The target is an ABM domain-containing protein from Verrucomicrobiales.

Target sequence: MADHSSVVSIHPYFKIHEGKLDEVKALLPEFVAKVEDEEAALYYNFTLNGDELFCREGYVGAAGALAHVENVGPELDLLFSLVEMTRMEIHGPAEELEKLREPFAALNPTWWNYQCGLTGQGE

Starting binder sequence: QDFARYFESGDPQRVFLLNAYVRRNAERFSPEEIREMLRRLRRILRNASSPEVRRSIRSSIRRLERALRR

Folding the sequences together gives this model.
């Protein structure tokens, strides 16, 4: 049963460079394969709209989010050569987001403090 | 090795990945590796202008310096 009160979700918006769509699509399963070993990953789903890429991803707390970016570092490095990150949002409990301010500072995300939500469902 | 790519430039994406790499591995680096990383980070910091990028580089430096002293 996932603890929604501690969920940290990352909302990356990418524009795929001209001519790179097939390379991006080929890379996405590499991310998923790595995430399969992350105990703190709650959901992880890439979606496309033409040349715009998005990932619906959520983690158990800030620790889970940090473990993820550390785990997929090489894949992210390659991805950043194929796309431009046009927007980044991080959502979660304020106390968890404080732990992420410094690690994510360079990406300049907008921060969305958890207020309330549906709990205990989704099993 | 793979971490060398993270130390090549001060662009935001590389600095972000660098911070994550250092945080995960600081306690596992040898003193020789830490000294090399610090040398490269200080070079990147001298050339970085974005406050957010500079803050992230300094964070990595502080973490590595702490690890070297232990």
């Amino acid at each position: 049963m996932a603890d929604h009160s501690s969920v940290v979700s990352i909302h990356p918006y990418f524009k795929i460079h001209e001519g790179k769509l097939d390379e991006v699509k080929a890379l996405l399963p590499e991310f998923v394969a790595k995430v399969e070993d992350e105990e703190a990953a709650l959901y992880y789903n890439f979606t496309l709209n033409g040349d715009e890429l998005f990932c619906r991803e959520g983690y158990v707390g800030a620790a889970g989010a940090l473990a993820h970016v550390e785990n997929v570092g090489p894949e992210l490095d390659l991805l950043f050569s194929l796309v431009e990150m046009t927007r980044m949002e991080i959502h979660g409990p304020a106390e968890e987001l404080e732990k992420l301010r410094e690690p994510f500072a360079a990406l300049n995300p907008t921060w969305w403090n958890y207020q309330c939500g549906l709990t205990g469902q989704g099993e | 090795q793979d971490f060398a790519r993270y130390f090549e430039s001060g662009d935001p994406q590389r600095v972000f990945l660098l911070n994550a790499y250092v945080r995960r591995n600081a306690e596992r680096f040898s003193p020789e590796e830490i000294r090399e990383m610090l040398r490269r980070l200080r070079r990147i910091l001298r050339n970085a202008s974005s406050p957010e990028v500079r803050r992230s580089i300094r964070s990595s430096i502080r973490r590595l310096e702490r690890a070297l002293r232990r």

All structures and binding outcomes described here are computed predictions, and none has been measured.

The first mutant, A20V on binder helix 2, scores above the starting design. Alanine lies against the target's V69 and E70, whereas valine lies against L66 and V69. The larger, branched side chain probably fills this hydrophobic patch better. Elsewhere, binder R24 reaches target L66, and binder R62 loses its salt bridge to target E102. A20V is kept, and this design becomes the reference, the best so far and the basis for further edits.

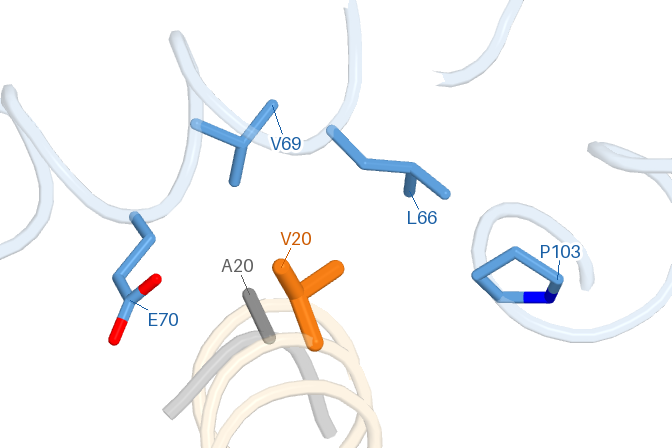
A20V beside target L66, V69, E70 and P103, with the old side chain in gray, the new one in orange and target residues in blue. Dashes in these pictures mark polar contacts in a single prediction; a bond that most other predictions lack is treated as absent in the text.

Y6P/Q13H/R14Q/F16R scores far below the reference. Before the edits, binder F16 sits among target V69, F104 and L107, binder Y6 and R14 both engage target D77, and binder Q13 rests on target F80. The mutant cannot be placed reliably, so its contacts are unknown. A charge in the hydrophobic site, a proline in helix 1 and removal of the R14 salt bridge are all plausible causes.

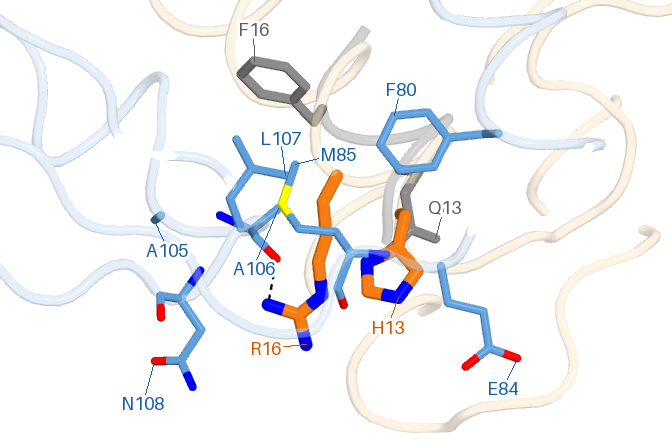
F16R and Q13H with target F80, E84, M85 and A105 through N108.

E8A/R23I/S50D scores about level with the reference and is not kept. Binder R23 forms a salt bridge with target E102 and touches P103; isoleucine touches both without the charge pairing. Binder positions 8 and 50 make no lasting contact before or after. Nonpolar contact seems able to stand in for this salt bridge.

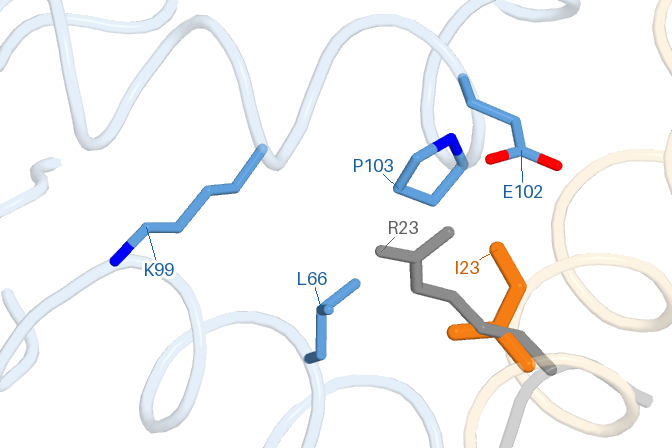
R23I near target L66, K99, E102 and P103.

With Q13E alone, the score is essentially unchanged, and the reference stays. Glutamate rests on target F80 as glutamine does. The two side chains are nearly the same shape, which suggests that this contact is insensitive to the added charge.

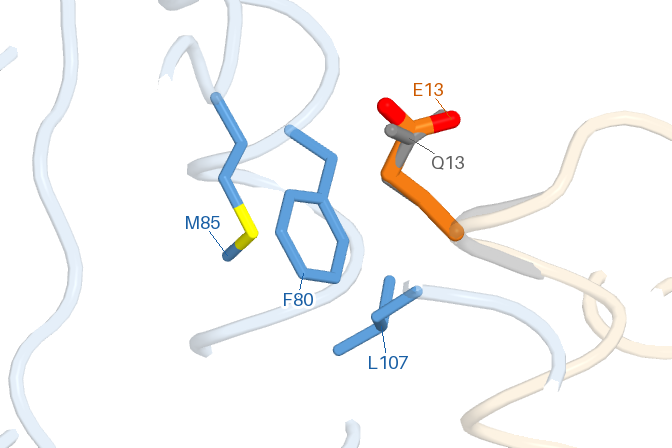
Q13E with target F80, M85 and L107.

E32A/E52H/R63Y scores above the reference and replaces it. On binder helix 4, E52 only grazes target A105, A106 and N108, while histidine settles against N108 and hydrogen bonds to it. Nearby, binder R55 and S56 gain contact with target A105 and A106, respectively. R63Y trades a salt bridge to target E102 for a faint touch, and binder position 32 stays off the interface. A closer fit of helix 4 may explain the gain, but no single edit can be credited.

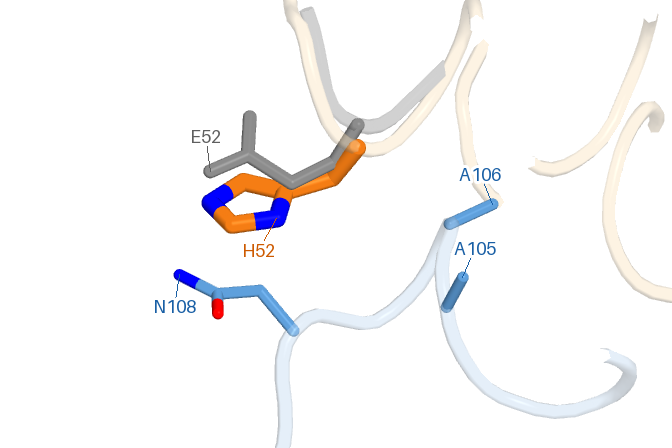
E52H next to target A105, A106 and N108.

The single edit N19L lands far below the reference. Binder N19 just brushes target E102 and P103, and leucine makes no stable contact. Binder R55 leaves target A105, and the salt bridge from binder R62 to target E102 disappears, although A20V improves despite that same salt bridge loss. These contacts do not explain so large a drop. Possibly a small polar side chain suits the surroundings of target E102 better than a hydrophobic one.

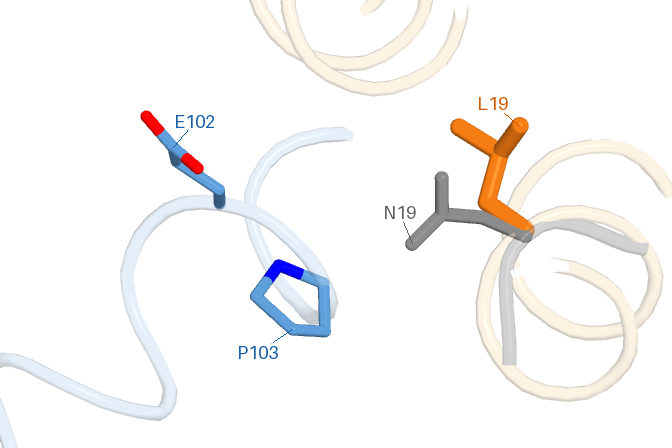
N19L with target E102 and P103.

Q1P/L41A/R43A/R62G scores neither above nor below the reference and is set aside. Binder positions 1, 41 and 43 have no persistent contact in either design. Glycine at 62 removes the salt bridge to target E102, while binder H52 gains contact with target A106. That salt bridge appears dispensable in this setting.

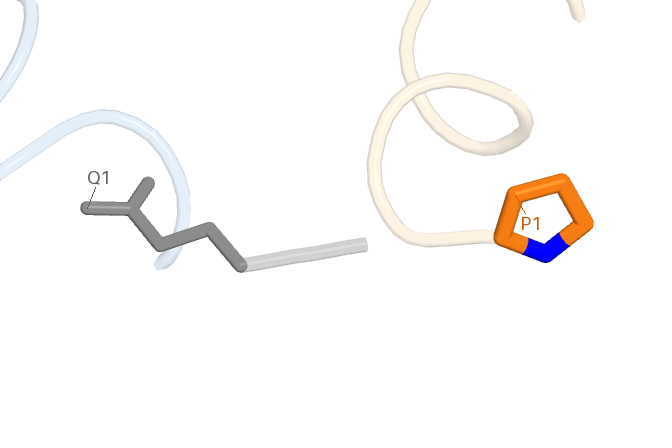
Q1P, with the old binder laid onto the new pose and no target residue close enough to draw.

For L17I/V20T/R55K, the score falls far below the reference, and the mutant has no dependable placement on the target. In the reference, binder L17 covers target L76, D77 and F80, binder V20 covers target L66, V69 and E70, and binder R55 touches target A105. The edits look conservative, but isoleucine branches closer to the backbone than leucine, and threonine brings a hydroxyl to a largely nonpolar patch. Either could spoil the fit of helix 2, though neither is tested alone.

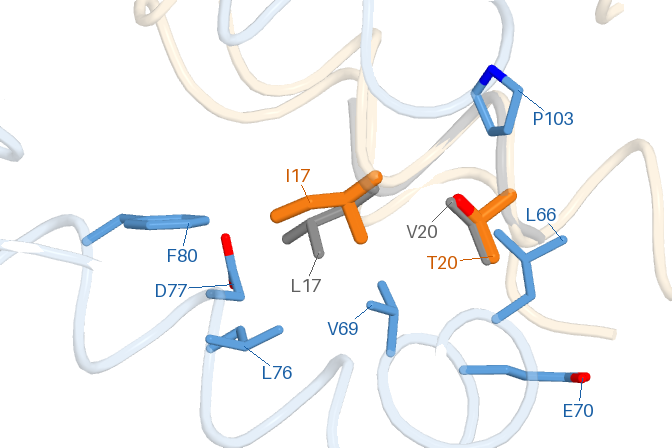
L17I and V20T laid onto the earlier design's pose, with target L66, V69, E70, L76, D77 and F80.

R5H/Y21F/R24T/S56A scores far below the reference. Binder R24 stretches across target L66, A67 and E70 and forms a salt bridge with E70; threonine merely touches E70. At binder position 5, a salt bridge to target D77 becomes a hydrogen bond. Y21F loses a marginal contact with target E70, and S56A retains contact with target A106. Losing the reach and charge of the arginines along this acidic surface is a likely contributor.

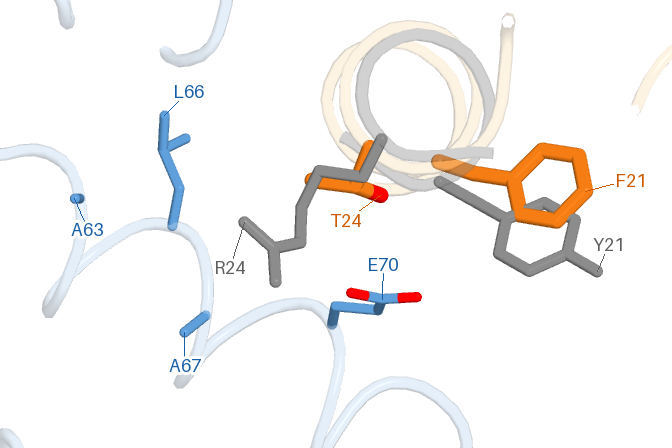
R24T and Y21F facing target A63, L66, A67 and E70.

Y21F/R23L/R24L/S56Q comes in below the reference. Both leucines touch target L66, but the salt bridges from binder R23 to target E102 and from binder R24 to target E70 are gone. Binder position 21 still only skims target E70. The new glutamine hydrogen bonds to the target backbone at E102, P103, A105 and A106, while binder V15 loses target A106. The added bonds apparently do not offset the losses. Since R23I was tolerated, R24L is the more suspect of the arginine edits.

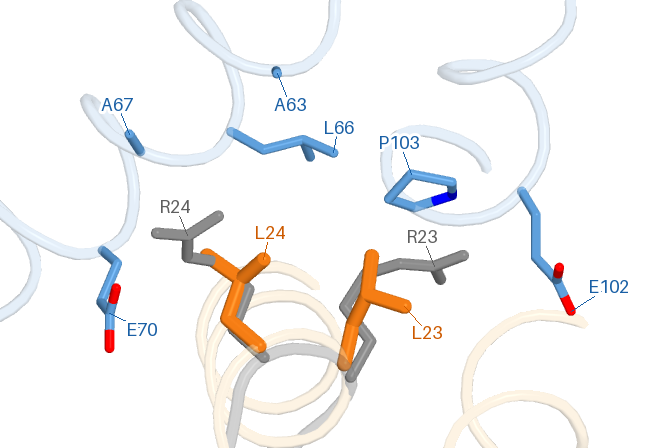
R24L and R23L with target L66, A67, E70, E102 and P103.

Q1Y/V20M/R24K/H52N scores below the reference. Methionine keeps target L66 and V69 but exchanges E70 for P103. Lysine, although positive, touches target E70 without the salt bridge and no longer reaches L66 or A67. Asparagine preserves the hydrogen bond to target N108, and tyrosine adds a contact with target P74. Charge alone may be insufficient at binder position 24, but the other edits could share the cost.

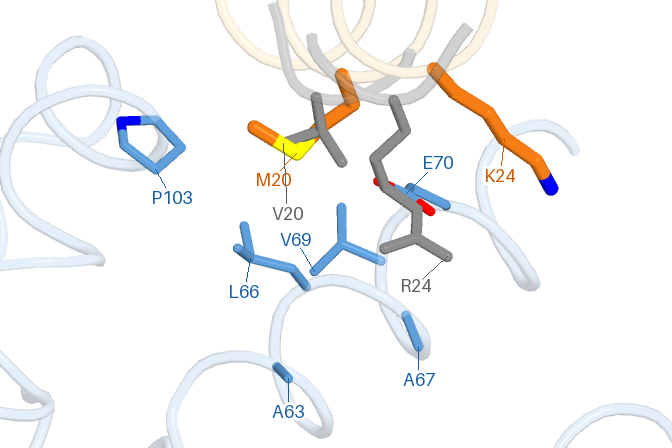
V20M and R24K beside target L66, A67, V69, E70 and P103.

D11S/Q13E/R23I/R55Q scores above the reference, and all four edits carry forward. Binder E13 stays on target F80, binder Q55 stays on target A105, and binder position 11 remains out of contact. Isoleucine again replaces a salt bridge with packing against target E102 and P103. Binder Y63 now hydrogen bonds to target E102 and binder Y21 meets target E70, while binder R5 loses its salt bridge to target D77. Q13E and R23I brought no gain in earlier mutants, so the benefit may come from the other edits or from the combination, now including Y63.

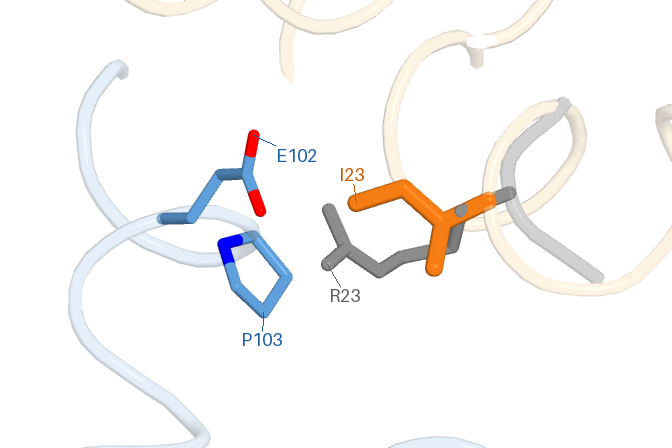
R23I against target E102 and P103.

A4R/E8S/E27D ties, roughly, with the new reference and is not adopted. None of these binder positions holds a target contact before or after, which is consistent with their tolerance of these changes.

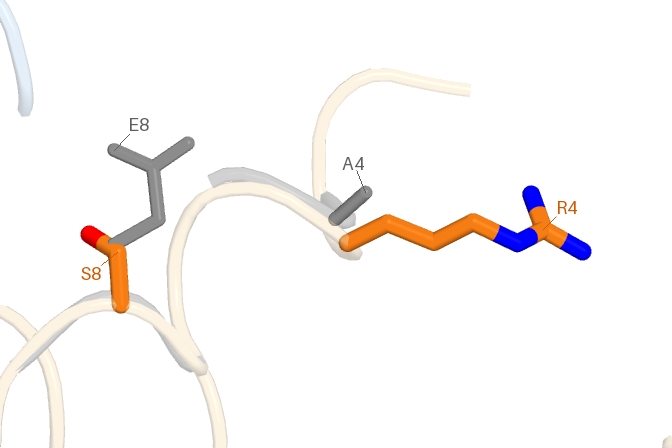
A4R and E8S, with no target residue near enough to show.

F16I/L17A/N19R/Y63R drops far below the reference, and no trustworthy bound arrangement emerges. Binder F16 and L17 normally span the target's V69, L76, F80, P103, F104 and L107, so shrinking both probably hollows out the hydrophobic center. The mutant also replaces the sensitive binder N19 and the tyrosine bonded to target E102, so the cause cannot be narrowed further.

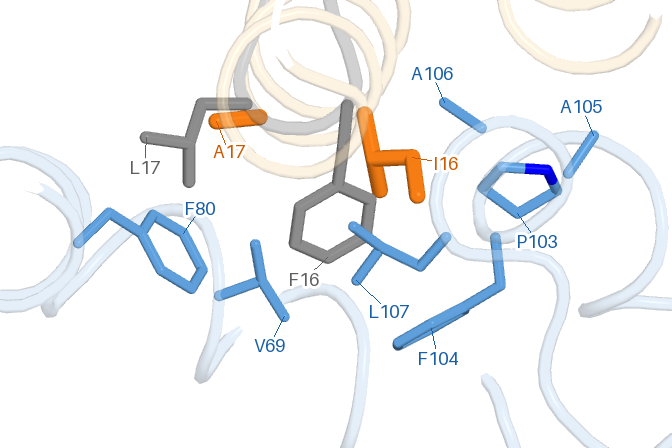
F16I and L17A laid onto the earlier design's pose, with target V69, F80, P103, F104 and L107.

I57L leaves the score about where it was, and the reference stands. Neither side chain at this helix 4 position engages the target, and the similar hydrophobic residue presumably serves the binder equally well.

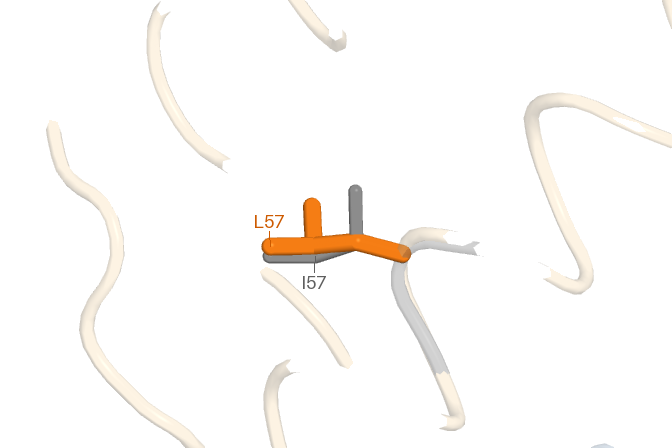
I57L, with no target residue within drawing distance.

S50N/S60I/R62G scores below the reference. Glycine removes the salt bridge to target E102, isoleucine comes into glancing contact with that residue, and binder S59 loses its hydrogen bond to it. Binder N19 gains hydrogen bonds there, but binder F16 loses target P103 and binder Q55 loses target A105. Binder position 50 remains uninvolved. Because R62G was tolerated earlier, the bulk of S60I or the combination may be what unsettles helix 4.

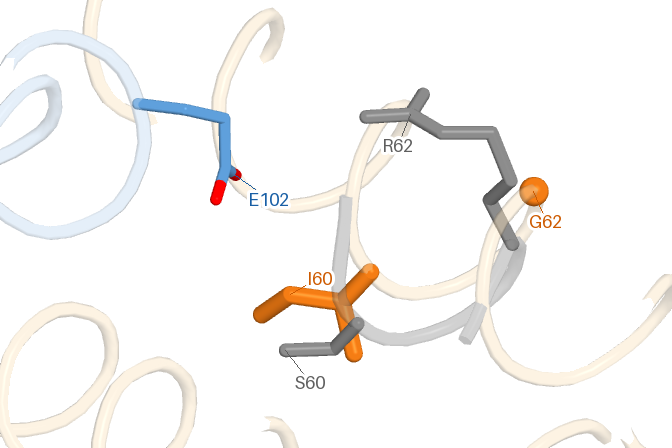
R62G and S60I near target E102.

On its own, L41A scores on a par with the reference and is not retained. Neither leucine nor alanine at this helix 3 position has a lasting target contact. Packing of binder V15 on target A106 and of binder Y63 on target E102 is lost without evident cost.

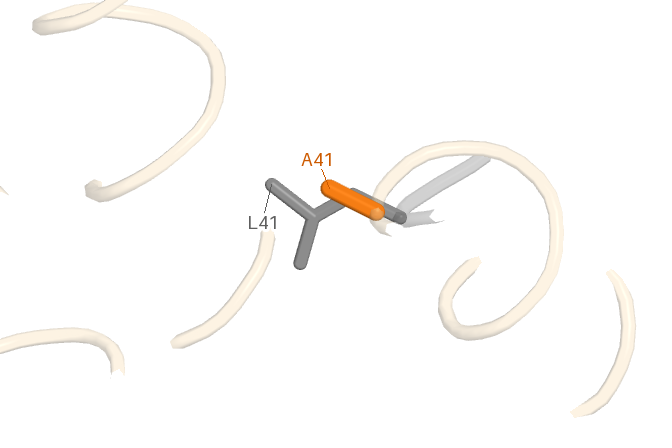
L41A, with no target residue close enough to appear.

A4R/E13Q/I23V falls below the reference. Valine loses the contacts that isoleucine makes with target E102 and P103, and binder Y63 also lets go of target E102. Glutamine still rests on target F80, and binder position 4 remains off the interface. Since A4R and the exchange between glutamine and glutamate were tolerated before, shortening binder residue 23 is the likeliest cause.

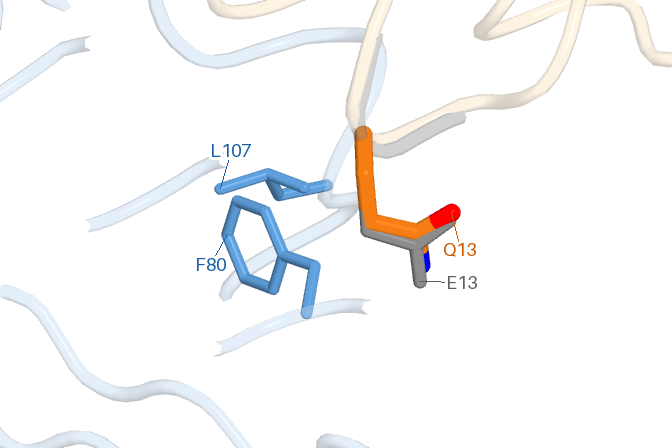
E13Q with target F80 and L107.

The best design overall carries D11S/Q13E/A20V/R23I/E32A/E52H/R55Q/R63Y. It scores far above the start, and its interface is predicted with confidence.

Final binder sequence: QDFARYFESGSPERVFLLNVYVIRNAERFSPAEIREMLRRLRRILRNASSPHVRQSIRSSIRYLERALRR

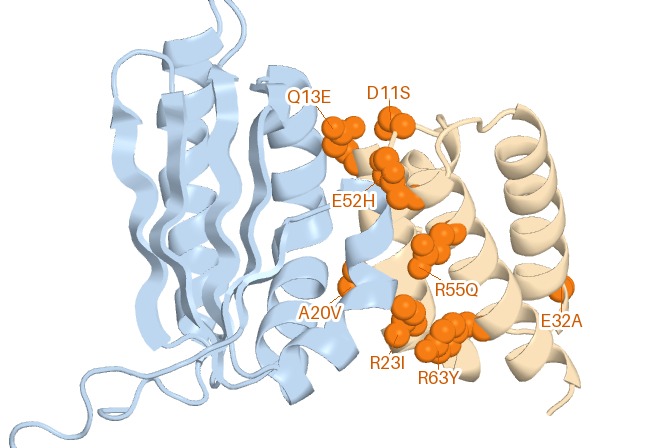
The whole final complex, with the target in pale blue, the binder in pale orange and side chains that differ from the start as orange spheres.

The predictions favor a binder whose helix 2 presents a well-fitted hydrophobic face: F16 against target V69, P103, F104 and L107, L17 against target L76 and F80, and V20 against target L66 and V69. Valine in place of alanine at 20 is the only gain traced to a single edit. Around this center, they favor arginines at binder positions 14 and 24, paired with target D77 and E70, and asparagine rather than leucine at 19. Binder position 23 seems to need enough length to reach target E102 and P103, as isoleucine and arginine do, while position 13 accepts glutamine or glutamate.

On helix 4, the favored arrangement puts binder H52, Q55 and S56 along target N108, A105 and A106, and the polar groups of binder S59, R62 and Y63 around target E102. Individual salt bridges to that glutamate appear replaceable.

The clearest edit to avoid is N19L. Evidence from combined edits also argues against charging or shrinking binder F16, reshaping L17, putting threonine or methionine at 20, shortening 23 to valine, adding bulk at 60, placing proline in helix 1, or replacing R24, even with lysine.